# Fitting a nanobody to a peptidase A2 domain

An exposed β-strand poses a mixed chemical problem: its backbone and polar side chains need hydrogen-bond partners if water is displaced, while nearby nonpolar surfaces favor burial. On this target, a peptidase A2 domain-containing protein from the Terrabacteria group, such a strand lies among prolines, a tyrosine and several charged residues. The structures and binding effects described here are plausible, but all are computed rather than measured.

Target: MGTFYWPLEVSSPDGSRWETVSALVDTGASHTVLPASMLRRLGVVPFRTVLYRIGDGRRVEREIGETKTRVNGLQATSIVVFGDEDIPPLLGAHTLQGILLVVDPVEERLVPTDALLL

Starting nanobody: QVQLVESGGGLVQAGGSLTLSCVASGRTSSIKAMGWFRQAPGKEREFVAAIFWSDGSTNYADSVKGRFTISRDDAKNTVYLQMNSLKPEETAVYYCAATNSWYISKDSDVYDYWGQGTQVTVSS

Backbone model:
Amino acid sequence: MGTFYWPLEVSSPDGSRWETVSALVDTGASHTVLPASMLRRLGVVPFRTVLYRIGDGRRVEREIGETKTRVNGLQATSIVVFGDEDIPPLLGAHTLQGILLVVDPVEERLVPTDALLL
Amino acid sequence: QVQLVESGGGLVQAGGSLTLSCVASGRTSSIKAMGWFRQAPGKEREFVAAIFWSDGSTNYADSVKGRFTISRDDAKNTVYLQMNSLKPEETAVYYCAATNSWYISKDSDVYDYWGQGTQVTVSS
């Protein structure tokens, strides 16, 4: 699923404080998944619970919040999942699309893509 | 357990350079990131820089960007802090820190392991 790590910056909701993860890029994840402790320290407040299908076919409920994310200096607001502490954070499809980056699978890096209003 | 041992501190003139080293030993496979904090007398310990074990990506306090460089040598389980263009206000005890957490933070509570510190004194 994920193939390489990439720096992802995550803010407090008011944008005054930023913290960094090395996140596993995973376009199979609908939303970015971060350690719940990180999100709580940043003051991100969950607003909803979502039922996710995970890699083994089970469904799990996870709280989600929203906050600012930054990748390669590009910023967008993302849905963020309050995730487990013991697994790598995931950089998901919603964040990549909001920031307008796509995966280059050959070079294993994130590259700009066209912004579309079709 | 993990032990961290710093070296490289000392006295330097303003505008000068120093390189700090921190060697990690023990059960180091659980470490996700390492970094440096500093504490001047009468002040709170503050974040300086950190580096991820997974991909070598770095983060710096705004006050040191462009002057300090953090790096690591995987084979030696060592992190380095190259400090250039040092200012007198950077006089402090510099601490190496390491975390099992998947994120780095300016909040020292995230870091699980700490060295004893090395004194850096920048004379004017």

Numbering is sequential along each chain, without an antibody scheme. Initially, the binder's CDR2 loop meets target Y5, P7 and strand residues T20 to S22. CDR3 reaches the same strand, the target helix bearing R41 and the target loop around P88. Each design modifies the current lead, at first the starting nanobody.

## S105A

S105A, in CDR3, is predicted to bind worse. Alanine still touches target E19 but lacks the hydroxyl that hydrogen-bonds to it, the likely source of the loss.

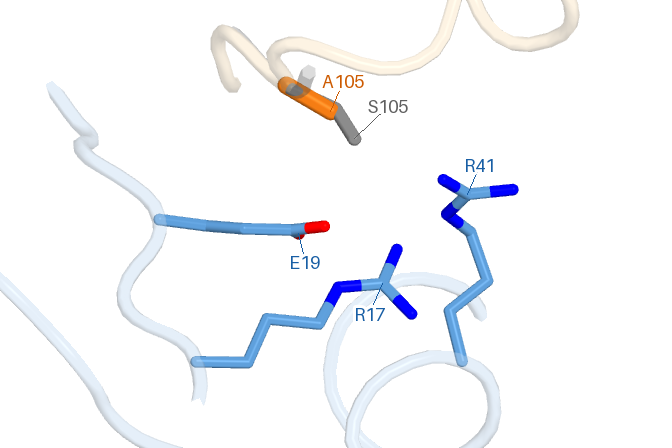
S105A near target R17, E19 and R41, with the old side chain gray, the new one orange and target residues blue. Dashes in these pictures mark polar contacts in a single prediction; only those that persist from model to model count as bonds in the text.

## D55V

D55V, in CDR2, underperforms in silico. Valine keeps aspartate's contact with target Y5 but gives up its hydrogen bond to target S22, and binder S54 slips off that tyrosine. In this setting, a polar interaction seems to be lost with nothing in return.

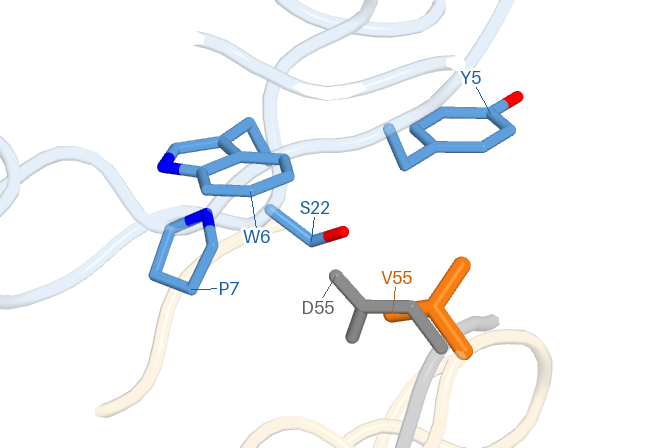
D55V beside target Y5, W6, P7 and S22.

## F52L

Predicted affinity falls with F52L, also in CDR2. Leucine covers target T20, V21 and S22 as phenylalanine does, so the cost may be indirect: binder D55 leaves target Y5, and binder N59 loses its hydrogen bond to target T20.

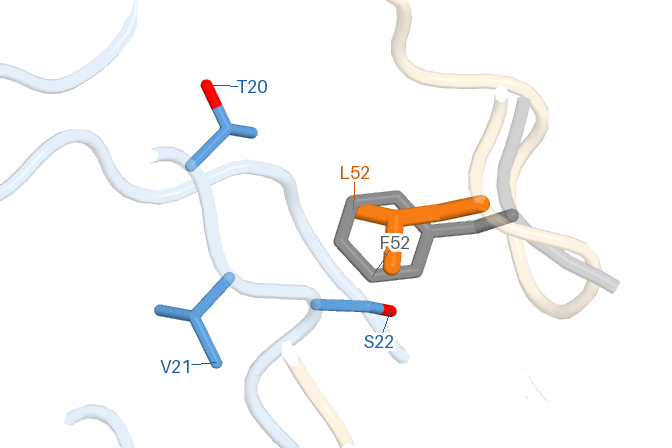
F52L against target T20, V21 and S22.

## V110W

V110W, in CDR3, is expected to hurt badly. Valine rests against target R41, where a bulky indole may not fit, though the variant has no reliable placement to confirm this.

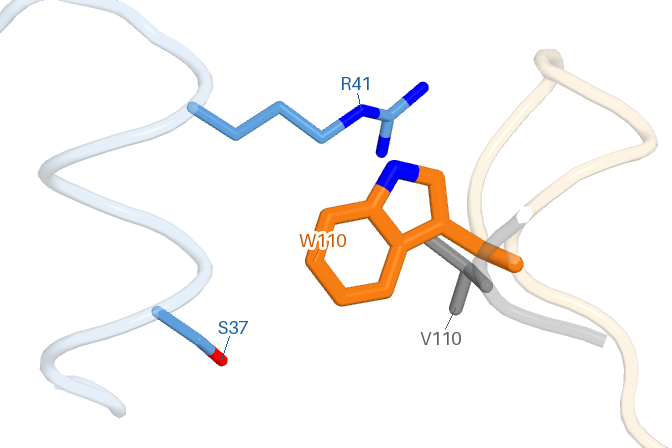
V110W near target S37 and R41.

## F52I/D55E/Y103D

The F52I/D55E/Y103D design is predicted to bind far worse, and its binding geometry is uncertain. In the current lead, Y103 of CDR3 lies against target V21, P35, M38 and R41 and hydrogen-bonds to target S37 and R41. Putting a small charged group in that partly nonpolar site is probably costly, but the CDR2 substitutions may contribute too.

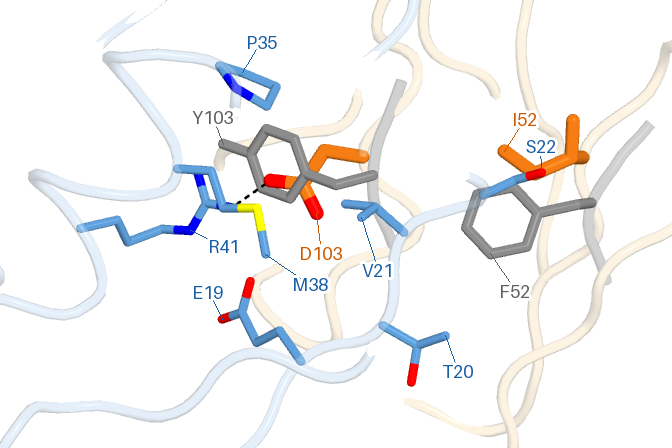
Y103D and F52I with target E19 to S22, P35, M38 and R41.

## N59R

N59R leaves predicted affinity about the same, so it is not kept. The longer CDR2 side chain retains the hydrogen bond to target T20, lies against that residue and adds a salt bridge to target E9. The cost of desolvating and ordering arginine may cancel the gain.

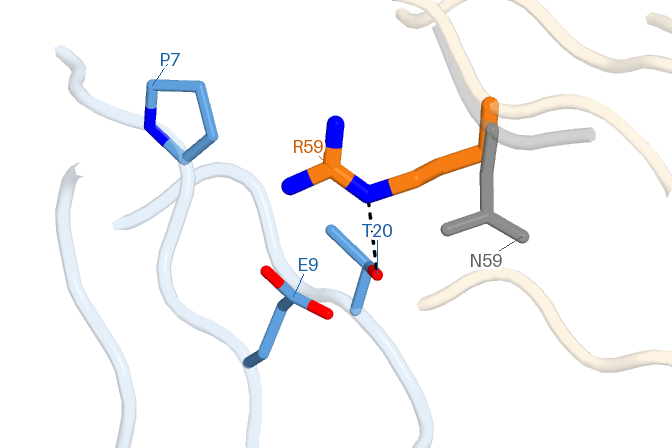
N59R with target P7, E9 and T20.

## N59Y/Y103F/S105T

N59Y/Y103F/S105T underperforms by a wide margin in silico and cannot be placed reliably. Each original side chain hydrogen-bonds to the target: N59 to T20, Y103 to S37 and R41, and S105 to E19. Phenylalanine's missing hydroxyl is a reasonable suspect, but its effect is not isolated.

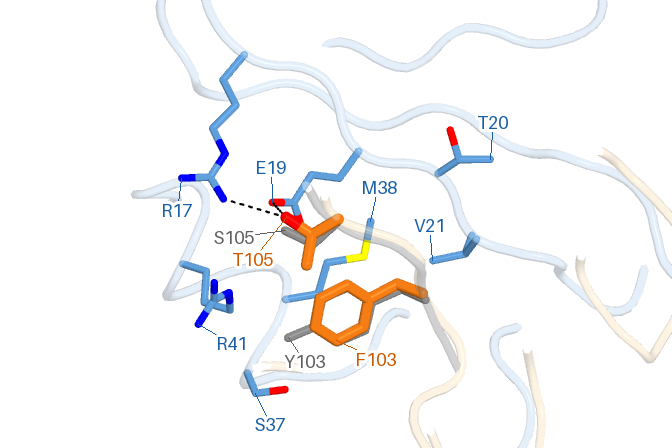
Y103F and S105T among target residues including E19, S37 and R41.

## F52M/S54L/Y103W

With F52M/S54L/Y103W, predicted affinity falls sharply. Tryptophan occupies the tyrosine's site but hydrogen-bonds to target E19 instead of S37 and R41. Methionine loses target T20 and V21, while leucine keeps target Y5 without serine's bond to target S22. Weaker holds on both helix and strand could explain the result.

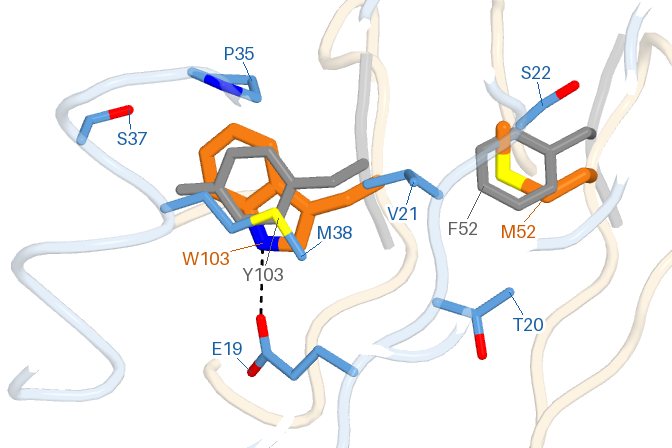
Y103W and F52M with target E19 to S22, P35, S37 and M38.

## F52S/I104F

F52S/I104F is expected to hurt greatly. Serine trades broad contact with the strand for a hydrogen bond to target S22. In CDR3, phenylalanine touches target T20 and V21, but the backbone pairing between binder I104 and target T20 disappears. New contacts elsewhere, with target D86 and E19, apparently cannot compensate.

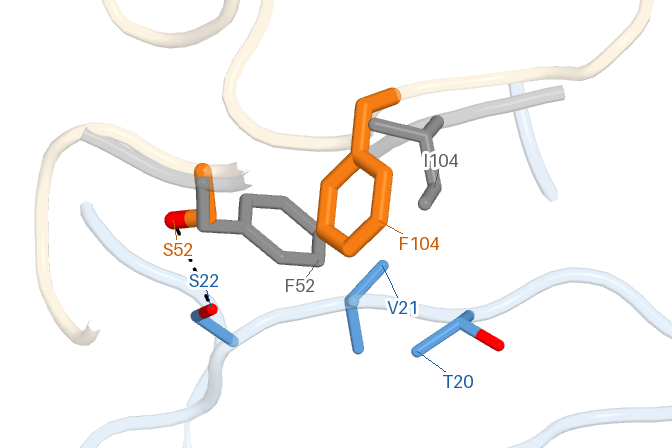
I104F and F52S along target T20, V21 and S22.

## F52L/S54I/S57A

F52L/S54I/S57A outperforms the starting nanobody in silico and becomes the current lead. L52 covers the target strand, I54 meets target Y5 without serine's bond to target S22, and A57 keeps target P7. Binder D55 shifts its packing from target Y5 to S22, and binder K106 reaches target R17. Since F52L alone is unfavorable, the benefit presumably depends on one or both companions, whose nonpolar side chains suit tyrosine and proline rings.

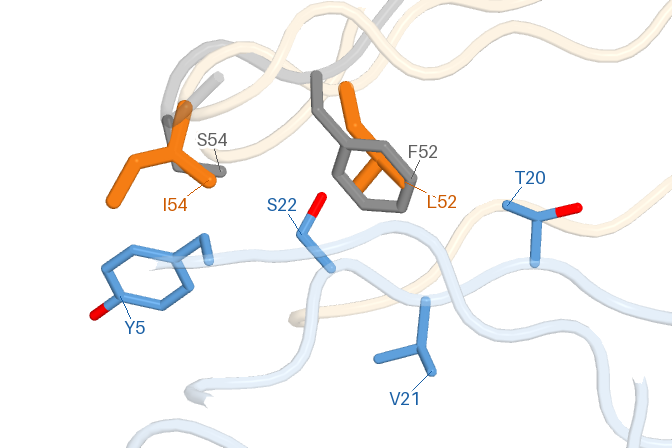
F52L and S54I with target Y5 and T20 to S22.

## W102I/I104L/D109N

The CDR3 design W102I/I104L/D109N is predicted to bind much worse, with no dependable model of the complex. In the current lead, W102 spans target Y5, I87, P88 and P89 and hydrogen-bonds to the I87 backbone. Isoleucine has neither that reach nor the indole NH. The substitutions at I104, paired with target T20, and D109, grazing target R41, may also matter.

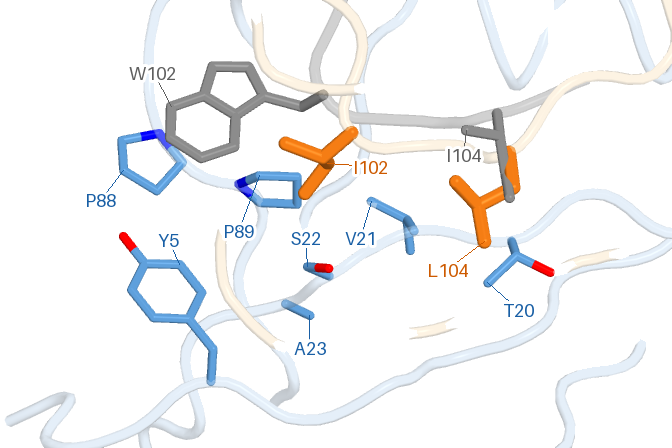
W102I and I104L laid onto the earlier design's pose, near target Y5, T20 to A23, P88 and P89.

## N59S/V110H

Predicted affinity rises with N59S/V110H, and both substitutions are carried forward. Binder position 59 remains peripheral, and histidine leans on target R41 as valine does. Elsewhere, binder D55 regains target Y5 and binder Y103 adds a hydrogen bond to the target M38 backbone, while binder K106 leaves target R17. The substituted residues' own contacts do not explain the gain.

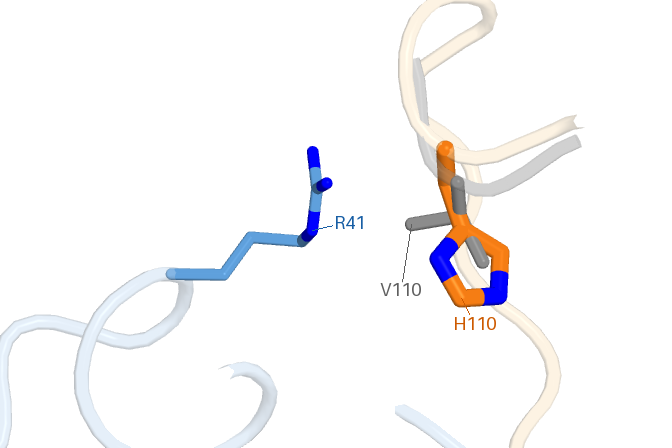
V110H beside target R41.

## W102H/I104R

W102H/I104R underperforms severely in silico, leaving its placement unresolved. Histidine offers less surface than tryptophan to target Y5 and the proline-rich loop, and arginine brings a charge to where the binder backbone pairs with target T20. Either could be responsible.

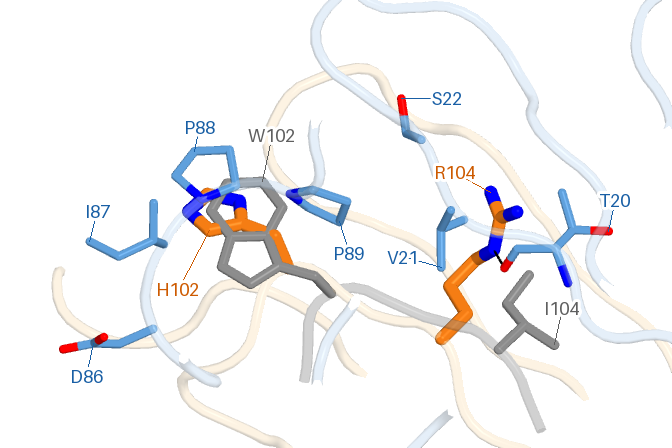
W102H and I104R with target T20 to S22 and D86 to P89.

## D55V

D55V, made this time on the lead carrying F52L/S54I/S57A/N59S/V110H, is expected to help and is kept. The hydrogen bond to target S22 is again lost, but valine now nestles against target Y5, W6, P7 and S22. Binder W102 also gains a backbone pairing with target S22, which binder L52 no longer touches. The remodelled CDR2 probably lets valine bury enough surface to repay the lost bond, so the same substitution has opposite effects in different surroundings.

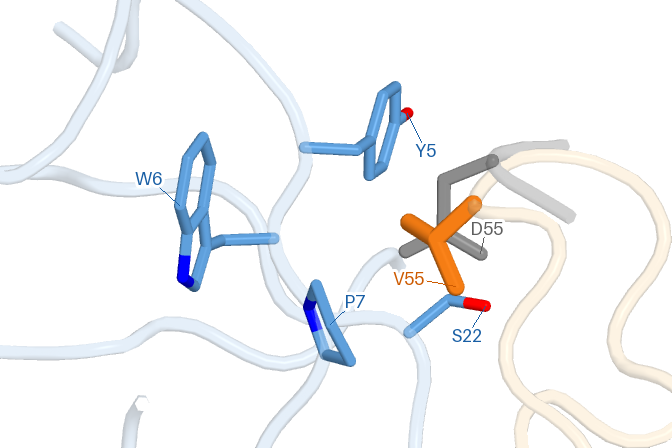
D55V with target Y5, W6, P7 and S22.

## L52V/S105T

L52V/S105T is predicted to bind far worse. Threonine preserves serine's hydrogen bonds to target R17 and E19, but the shorter valine leaves target T20 and V21 for S22, and binder H110 loses target R41. Uncovering the strand is a plausible cause, although threonine's extra methyl cannot be excluded.

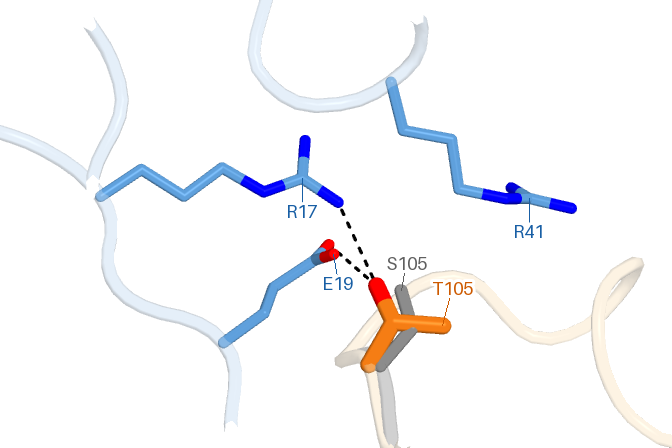
S105T near target R17, E19 and R41.

## What this target wants

The best design carries F52L/S54I/D55V/S57A/N59S/V110H and is predicted to bind far better than the start, with a confidently modelled interface.

Final nanobody: QVQLVESGGGLVQAGGSLTLSCVASGRTSSIKAMGWFRQAPGKEREFVAAILWIVGATSYADSVKGRFTISRDDAKNTVYLQMNSLKPEETAVYYCAATNSWYISKDSDHYDYWGQGTQVTVSS

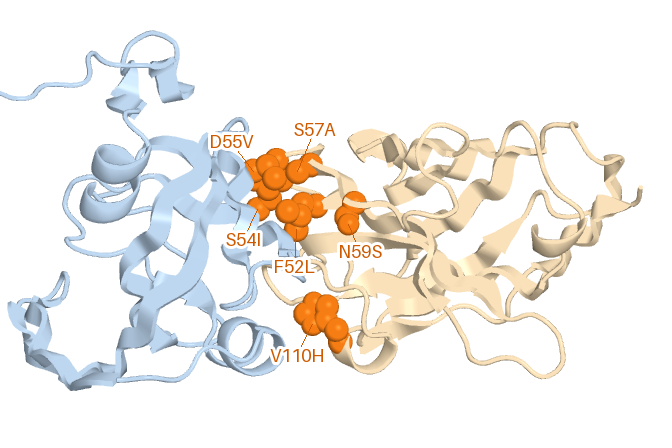
The final complex, with the target pale blue, the binder pale orange and side chains that differ from the start as orange spheres.

In CDR2, the predictions favor a nonpolar surface: I54, V55 and A57 over target Y5 to P7, and a side chain at 52, such as leucine, that covers target T20 and V21. These choices depend on one another, since F52L and D55V are each unfavorable alone.

In CDR3, they favor keeping W102 against the target's proline-rich loop, Y103 with its ring and hydroxyl at the target helix, and the backbones of 102 and 104 paired with the target strand. The evidence for these positions comes from contacts and combined substitutions only. Binder S105 supplies a small hydroxyl for target R17 and E19, while binder D107 and D109 form salt bridges with target R41, which binder H110 also touches.

The predictions argue against shrinking the CDR3 aromatics, uncovering the strand, putting tryptophan at 110, or giving up a hydrogen bond without better packing in exchange.